# Mutating a nanobody against a benzoate catabolism regulator

The target is the anaerobic benzoate catabolism transcriptional regulator from Eubacteriales, possibly a single domain of it: MNEIIKTVGERLKHCRMRKGLSQEQLAEKCGLHPTYIGQVERGEKNATIESIWKIANALELPLEVLFEKLVEYYSEEENLSAQAYNILDTLSKDDQRLMLTILNCIVKFRNK

The starting nanobody, numbered sequentially along its chain, is our first reference: QVQLQESGGGLVQAGGSLRLSCAASGRTSSNLDMGWFRQAPGKEREFVATVESRLGFKVYADFVKGRFTLSRDNAKNMVYLQMNSLKPEDTAVYYCGADDPDDDDDDDDFFAYWGQGTQVTVSS

The two are predicted to dock like this:
Amino acid sequence: MNEIIKTVGERLKHCRMRKGLSQEQLAEKCGLHPTYIGQVERGEKNATIESIWKIANALELPLEVLFEKLVEYYSEEENLSAQAYNILDTLSKDDQRLMLTILNCIVKFRNK
Amino acid sequence: QVQLQESGGGLVQAGGSLRLSCAASGRTSSNLDMGWFRQAPGKEREFVATVESRLGFKVYADFVKGRFTLSRDNAKNMVYLQMNSLKPEDTAVYYCGADDPDDDDDDDDFFAYWGQGTQVTVSS
């Protein structure tokens, strides 16, 4: 949770830097306070959905890019069950059934 | 305190390639936000490319258009900028920049730490 907030903030800073904007210039463009921009970028605030939308619009950044691979990354690094979910979610329903069948067989064999 | 040292600059003909390296040392966290800016004579320092500390996603300036590739060695806090298809307008001093994402005092609009820069000159 806290790492997701910090990752979003870090990504917003990099996209702001790509635009050549200071925190004050970005704040002016989106109608927010410069201090709030800094807090969001450092992961010190849970930004509201409205604030994220304002910042992304000012940076001409599609929201889907901002959140790209966040769940996949944290699944791969810290949660093997979520990593497995993300792998299966890329497959067709039939392939999902096949993978579950194989996985169940492996688990049963290993436990016995 | 973080110290940055760039290397790999030089003179190259248009269409050529160079690889820039940046090594971070000093009191560093395991991963830094790192990237490259450049400054041509009479111009302001310009964003080139960055890599975020946590996910390793890369952000490139529009003028790069696939010609430059940023990579990093997380174990060594090093970043590399592979520069291909170089044009005379790429002539500039290239600066490595870095932030420590765990440093609560990082209020800079851009990077908190900068290297000395390395000259890249592209002749036509």
């Amino acid at each position: 949770m806290n790492e997701i907030i910090k990752t979003v903030g870090e990504r917003l800073k990099h996209c702001r830097m790509r635009k050549g904007l200071s925190q004050e210039q970005l704040a002016e463009k989106c109608g927010l306070h410069p201090t709030y921009i800094g807090q969001v970028e450092r992961g010190e605030k849970n930004a509201t959905i409205e604030s994220i939308w304002k910042i992304a619009n000012a940076l001409e950044l599609p929201l889907e890019v901002l959140f790209e691979k966040l769940v996949e990354y944290y699944s791969e690094e810290e949660n093997l069950s979520a990593q497995a979910y993300n792998i299966l979610d890329t497959l067709s329903k039939d392939d999902q059934r096949l993978m579950l069948t194989i996985l169940n067989c492996i688990v049963k064999f290993r436990n016995k | 305190q973080v110290q940055l040292q760039e290397s790999g600059g030089g003179l190259v003909q248009a269409g050529g390639s160079l690889r820039l390296s940046c090594a971070a040392s000093g009191r560093t966290s395991s991963n830094l936000d790192m990237g490259w800016f450049r400054q041509a004579p009479g111009k302001e320092r310009e964003f080139v490319a960055t890599v975020e500390s946590r996910l390793g996603f890369k952000v490139y300036a529009d003028f790069v258009k696939g010609r430059f590739t940023l990579s990093r060695d997380n174990a060594k806090n090093m970043v590399y900028l592979q520069m291909n298809s170089l044009k005379p307008e790429d002539t500039a001093v290239y600066y490595c920049g870095a932030d420590d994402p765990d440093d609560d005092d990082d209020d800079d609009d851009f990077f908190a730490y900068w290297g000395q820069g390395t000259q890249v000159t592209v002749s036509s």

All structures and binding effects here come from computation, not experiment.

## Round 1: Asp107Ser and Asp109Asn

In the nanobody's CDR3, Asp107 forms a salt bridge with the target's Arg42. Asp109 rests on the target's Ser22 and makes backbone hydrogen bonds with Arg16 and Gln23.

Predicted binding is weaker, so both mutations are dropped. Ser107 finds no stable partner, Asn109 loses the Gln23 bond, and the binder's Asp106 loses its salt bridge to the target's Lys13. Acidic side chains may suit this basic patch, though either mutation could be responsible.

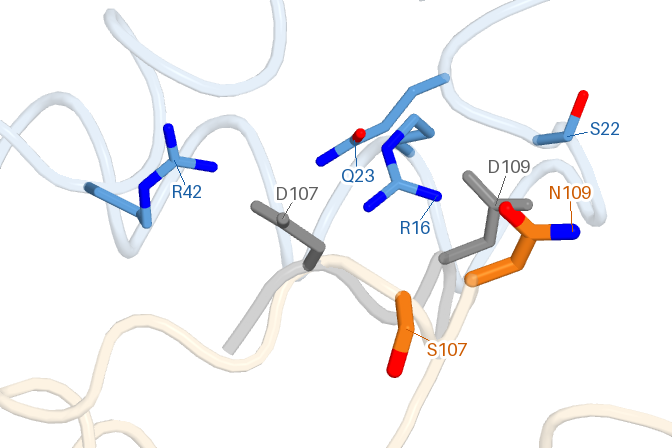
Asp107Ser and Asp109Asn near the target's Arg16, Ser22, Gln23 and Arg42, with old side chains gray, new ones orange and target residues blue. In every panel, a dashed line is a polar contact in that particular model; the text follows the consensus of the predictions, so the two can differ.

## Round 2: Leu55His and Asp108Tyr

Leu55 in CDR2 lies against the target's Thr7, Leu70 and Tyr73, while Asp108 in CDR3 only grazes Lys13, Arg16 and Gln23.

Predicted binding holds about level, and the reference stays. His55 loses Tyr73, and Tyr108 gains a backbone hydrogen bond with Lys13. Gains and losses may cancel.

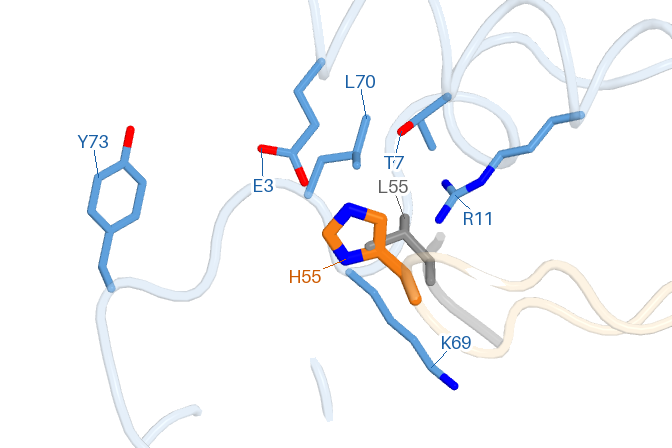
Leu55His among the target's Thr7, Leu70 and Tyr73.

## Round 3: Asp108Ser

Asp108, with its glancing contacts to the target's Lys13, Arg16 and Gln23, now changes alone.

The model sees little difference, so Asp108 remains. Serine is just as loosely engaged, suggesting that this charge contributes little.

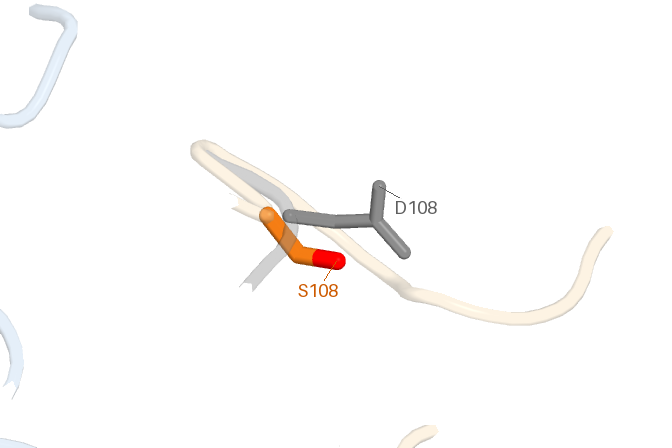
Asp108Ser, with no target residue close enough to draw.

## Round 4: Asp33His and Ser53Arg

Asp33 in CDR1 touches the target's His14 and Glu10, putting like charges close together. Ser53 in CDR2 hydrogen-bonds to Glu10 through both backbone and side chain.

The variant is less likely to bind, by the model, and is discarded. His33 hydrogen-bonds to Glu10, but Arg53 holds no lasting contact, and the binder's Arg54 slips off the target's Lys6 and Thr7. Losing serine's close fit may outweigh any charge benefit, although neither mutation is isolated.

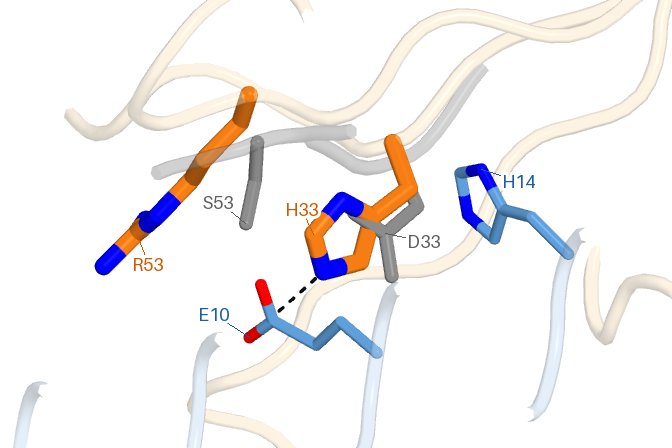
Asp33His and Ser53Arg beside the target's Glu10 and His14.

## Round 5: Asp106Ser and Asp107Glu

These CDR3 aspartates form salt bridges with the target's Lys13 and Arg42, respectively.

Predicted binding is essentially unchanged, and neither mutation is kept. Ser106 merely brushes Lys13, and Glu107 brushes Gln23. Both bridges appear dispensable, which shifts suspicion in round 1 toward position 109.

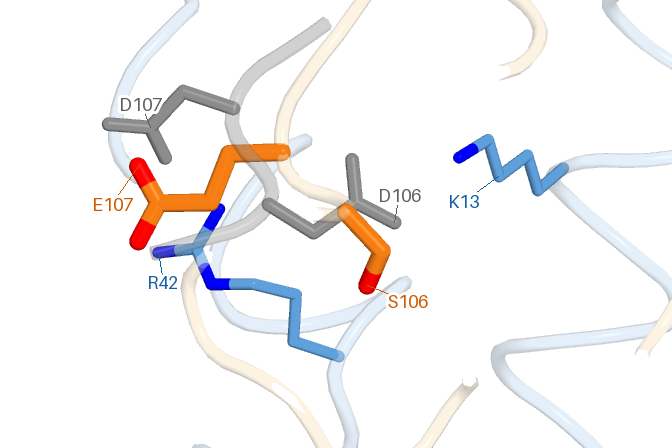
Asp106Ser and Asp107Glu with the target's Lys13 and Arg42.

## Round 6: Asp33Ser

This time Asp33, which sits against the target's His14 and negatively charged Glu10, is the only mutation site.

Predicted binding is stronger, and this design becomes the reference. Ser33 hydrogen-bonds to both residues, and the binder's Glu52 no longer crowds Glu10 with its own charge. A small, neutral hydroxyl probably relieves repulsion in this acidic cluster.

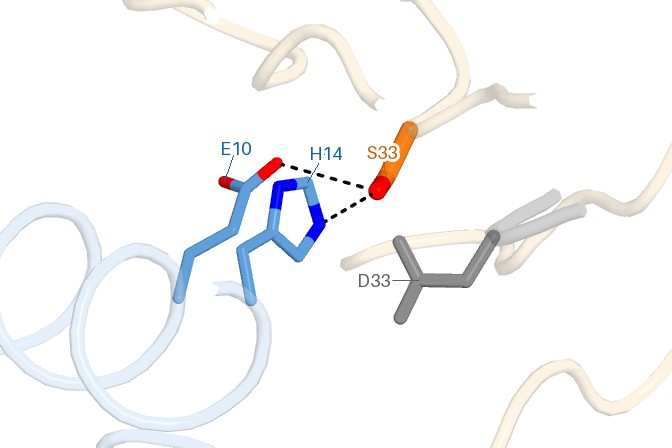
Asp33Ser next to the target's Glu10 and His14.

## Round 7: Arg54Tyr

In the new reference, Arg54 of CDR2 leans on the target's Glu3 and forms a salt bridge with it.

The mutation has little effect on predicted binding and is set aside. Tyr54 only skims the target's Lys6, Thr7 and Glu10. New contacts elsewhere, including the binder's Val59 against the target's His14, may offset the lost bridge.

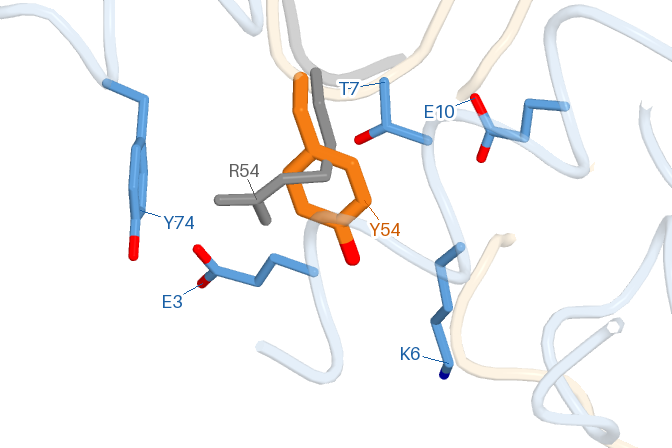
Arg54Tyr near the target's Glu3, Lys6, Thr7 and Glu10.

## Round 8: Arg54Leu

The same arginine, paired with the target's Glu3, gives way to a hydrophobic side chain.

By the model, this variant is about as likely to bind, so arginine stays. Leu54 settles against the target's Tyr73 instead. The position apparently does not need a positive charge.

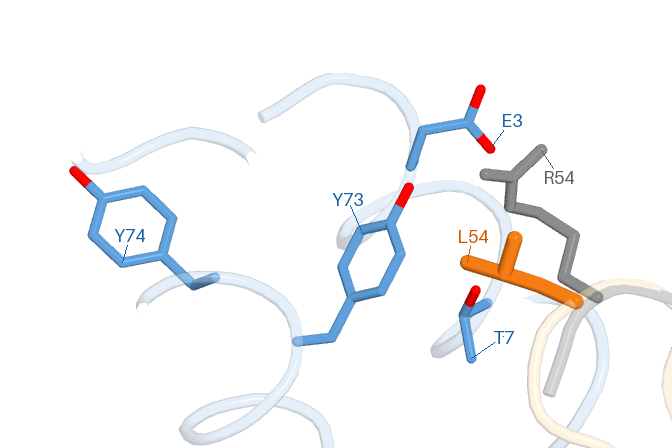
Arg54Leu with the target's Glu3, Thr7, Tyr73 and Tyr74.

## Round 9: Thr50Ile

Thr50 in CDR2 sits against the target's His14 and hydrogen-bonds to it.

Isoleucine is predicted to weaken binding and is not kept. It touches His14 and Met17 but has no hydroxyl to make the bond, and the binder's Glu52 again comes close to the target's Glu10. Extra hydrophobic contact seems a poor substitute for a small polar partner.

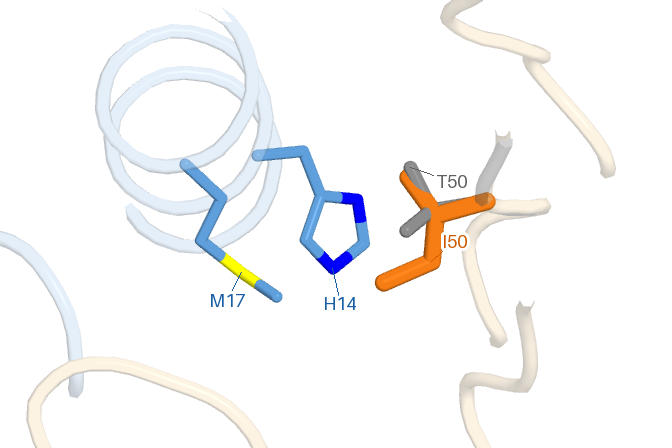
Thr50Ile against the target's His14 and Met17.

## Round 10: Glu52Thr and Asp108Glu

Glu52 in CDR2 forms a salt bridge with the target's Arg11 but also presses against acidic Glu10. Asp108 remains on the fringe of the interface.

Together, the mutations are predicted to strengthen binding, and both enter the reference. Thr52 nestles against the target's Glu10, Arg11 and His14, while the binder's Arg54 gains a backbone hydrogen bond with Glu10. Glu108 stays peripheral. Removing another acid beside Glu10 is a plausible explanation, though Thr52 is not tested alone.

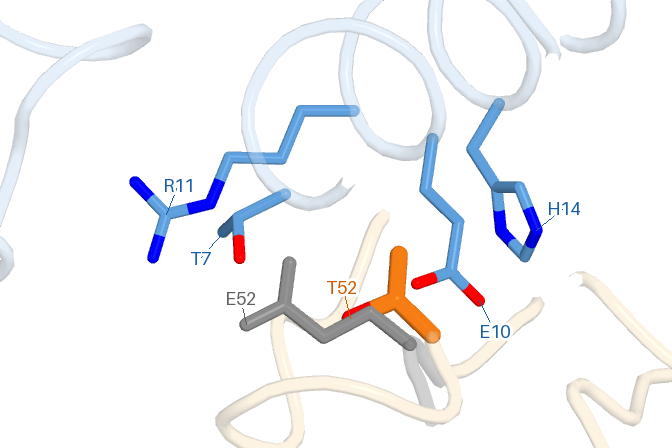
Glu52Thr among the target's Thr7, Glu10, Arg11 and His14.

## Round 11: Asn31Arg and Glu108Ser

Asn31 in CDR1 has no consistent target contact, and Glu108 only grazes the target's Lys13, Arg16 and Gln23.

Predicted binding hardly moves, leaving the reference in place. Arg31 just reaches the target's Glu3, and Ser108 stays marginal. Both are probably too far out to matter.

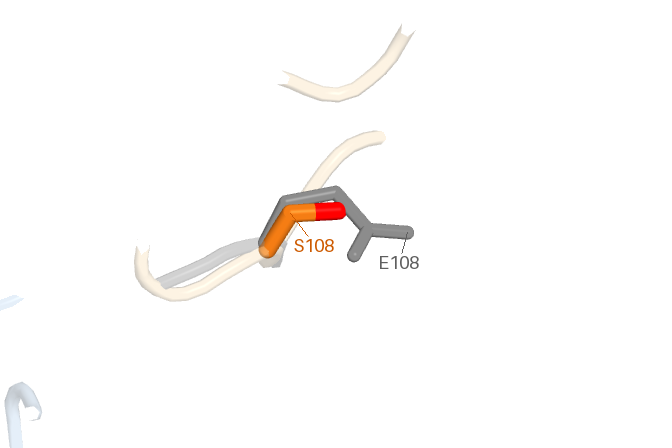
Glu108Ser, with no target residue within drawing range.

## Round 12: Thr50Arg and Arg54Thr

Thr50 hydrogen-bonds to the target's His14. Arg54 bridges to Glu3, lies along Lys6 and Thr7, and has its backbone bond with Glu10.

This variant is far less likely to bind, by the model, and is dropped. It has no reliable bound arrangement from which to read contacts. Since position 54 tolerates other replacements, a long, charged arginine at 50 is the likelier cause.

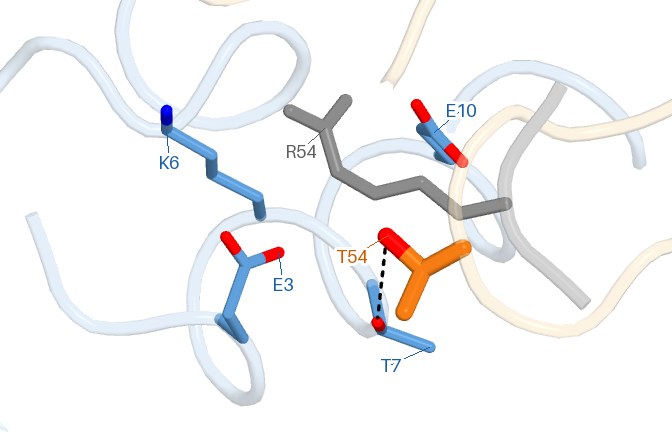
Arg54Thr with the target's Glu3, Lys6, Thr7 and Glu10.

## Round 13: Thr50Tyr and Asp107Glu

Thr50, the partner of the target's His14, now changes alongside Asp107, which pairs with the target's Arg42.

Predicted binding is much weaker, and both mutations are discarded. Again the model cannot place the nanobody with confidence. Glu107 is tolerated in round 5, so the suspicion is that tyrosine is too bulky for the space beside His14.

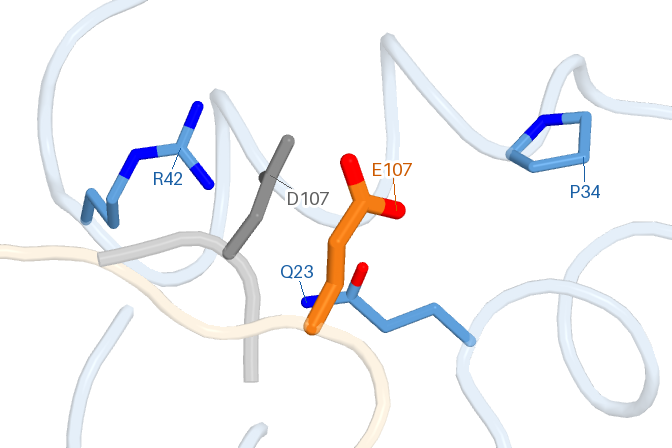
Asp107Glu, laid onto the earlier design's pose, near the target's Gln23, Pro34 and Arg42.

## Round 14: Asp109His and Phe111Tyr

Asp109 engages the target's Arg16, Ser22 and Gln23 backbone, while Phe111, also in CDR3, rests on Met17.

The pair is predicted to weaken binding, so the reference stands. Tyr111 keeps Met17, but His109 loses its hold, and the binder's Phe110 loses a backbone hydrogen bond with the target's Lys13. As in round 1, aspartate may be needed to secure this loop, though a second mutation again clouds the picture.

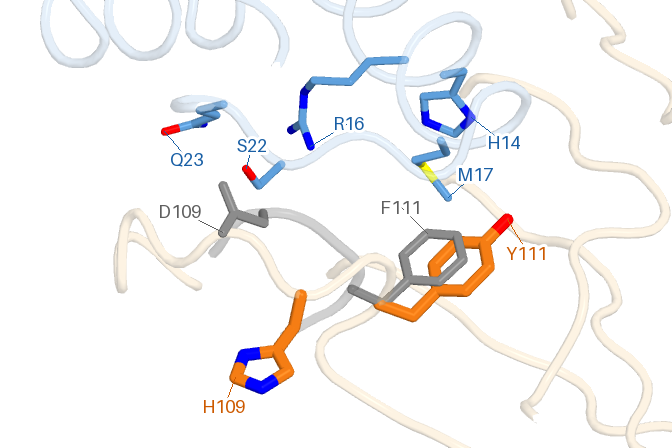
Asp109His and Phe111Tyr near the target's Arg16, Met17, Ser22 and Gln23.

## Round 15: Ser29Ala

Ser29 in CDR1 makes no persistent contact with the target.

Predicted binding is similar, and serine is retained. Ala29 makes no contact either, which probably explains the tolerance.

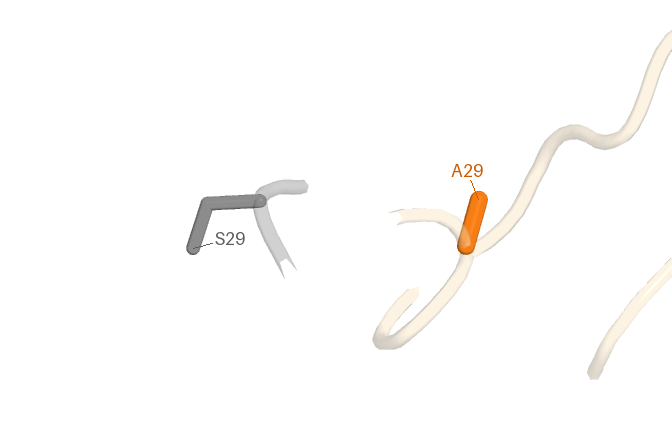
Ser29Ala, with the old binder laid onto the new pose and no target residue near enough to show.

## Round 16: Ala112Ser

Ala112 in CDR3 also lacks a regular partner on the target.

The model finds no clear change in binding, so alanine stays. Ser112 is equally unengaged, its hydroxyl apparently finding nothing useful across the interface.

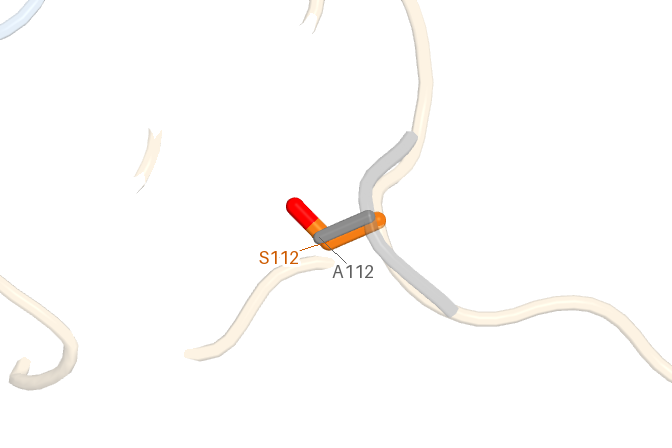
Ala112Ser, with no target residue close enough to appear.

## Round 17: Ser33Asp and Leu55Asp

In the current reference, Ser33 only lightly touches the target's Glu10 and His14, and Leu55 lies against Thr7 and Tyr73.

Predicted binding comes out about even, and neither mutation is adopted. Asp33 brings negative charge back beside Glu10 but hydrogen-bonds to His14. Asp55 keeps leucine's contacts and adds a salt bridge with the target's Arg11. That bridge may offset the repulsion, or Asp33 may cost less now that the binder's Glu52 is gone.

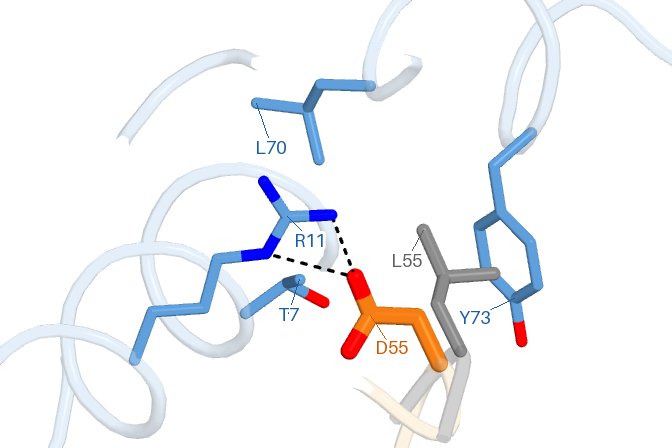
Leu55Asp among the target's Thr7, Arg11, Leu70 and Tyr73.

## Round 18: Glu108Ser

Glu108, in faint contact with the target's Lys13, Arg16 and Gln23, changes by itself.

Predicted binding stays much the same, and the reference is unchanged. Ser108 is equally peripheral. This indifference points to Thr52 as the main source of the gain in round 10.

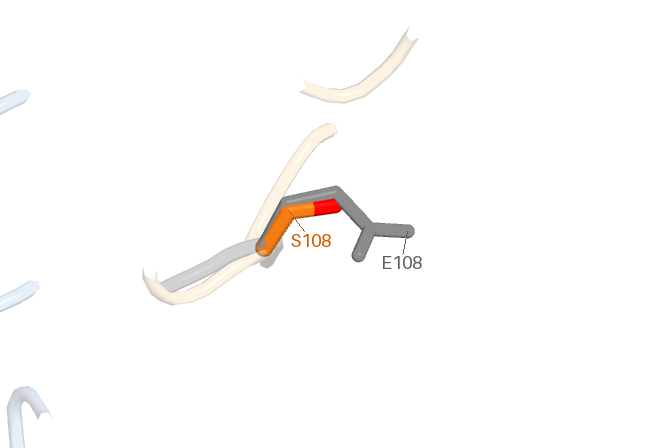
Glu108Ser, with no target residue near enough to draw.

## What this target wants from a binder

The best design comes from round 10. It carries Asp33Ser, Glu52Thr and Asp108Glu, has a confidently modelled interface, and is predicted to bind more strongly than the starting nanobody.

Its sequence is: QVQLQESGGGLVQAGGSLRLSCAASGRTSSNLSMGWFRQAPGKEREFVATVTSRLGFKVYADFVKGRFTLSRDNAKNMVYLQMNSLKPEDTAVYYCGADDPDDDDDDEDFFAYWGQGTQVTVSS

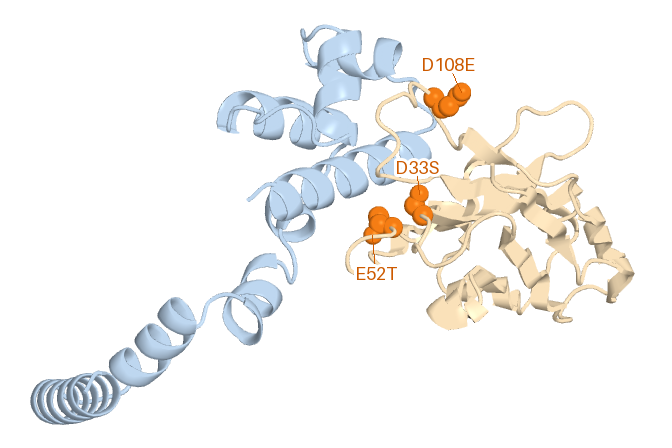
The final complex, with the target pale blue, the binder pale orange and side chains that differ from the start as orange spheres.

The predictions favor small, neutral hydroxyl side chains facing the target's helical Glu10 and His14: serine at binder positions 33 and 53, and threonine at 50 and 52. Position 50 looks the most demanding, since all the larger replacements tried there appear in designs with weaker predicted binding.

The binder's Phe37, Phe47, Phe110 and Phe111 surround the target's Met17, a natural setting for aromatic side chains, though largely untested. In CDR3, the predictions favor keeping Asp109 by the target's Arg16, Ser22 and Gln23. Binder positions 54, 55 and 106 to 108 look more forgiving, even where they form salt bridges.

The things to avoid, by these predictions, are clustering acids beside the target's Glu10, adding bulk at binder position 50, and probably giving up the hydrogen bonds of Ser53 or Asp109.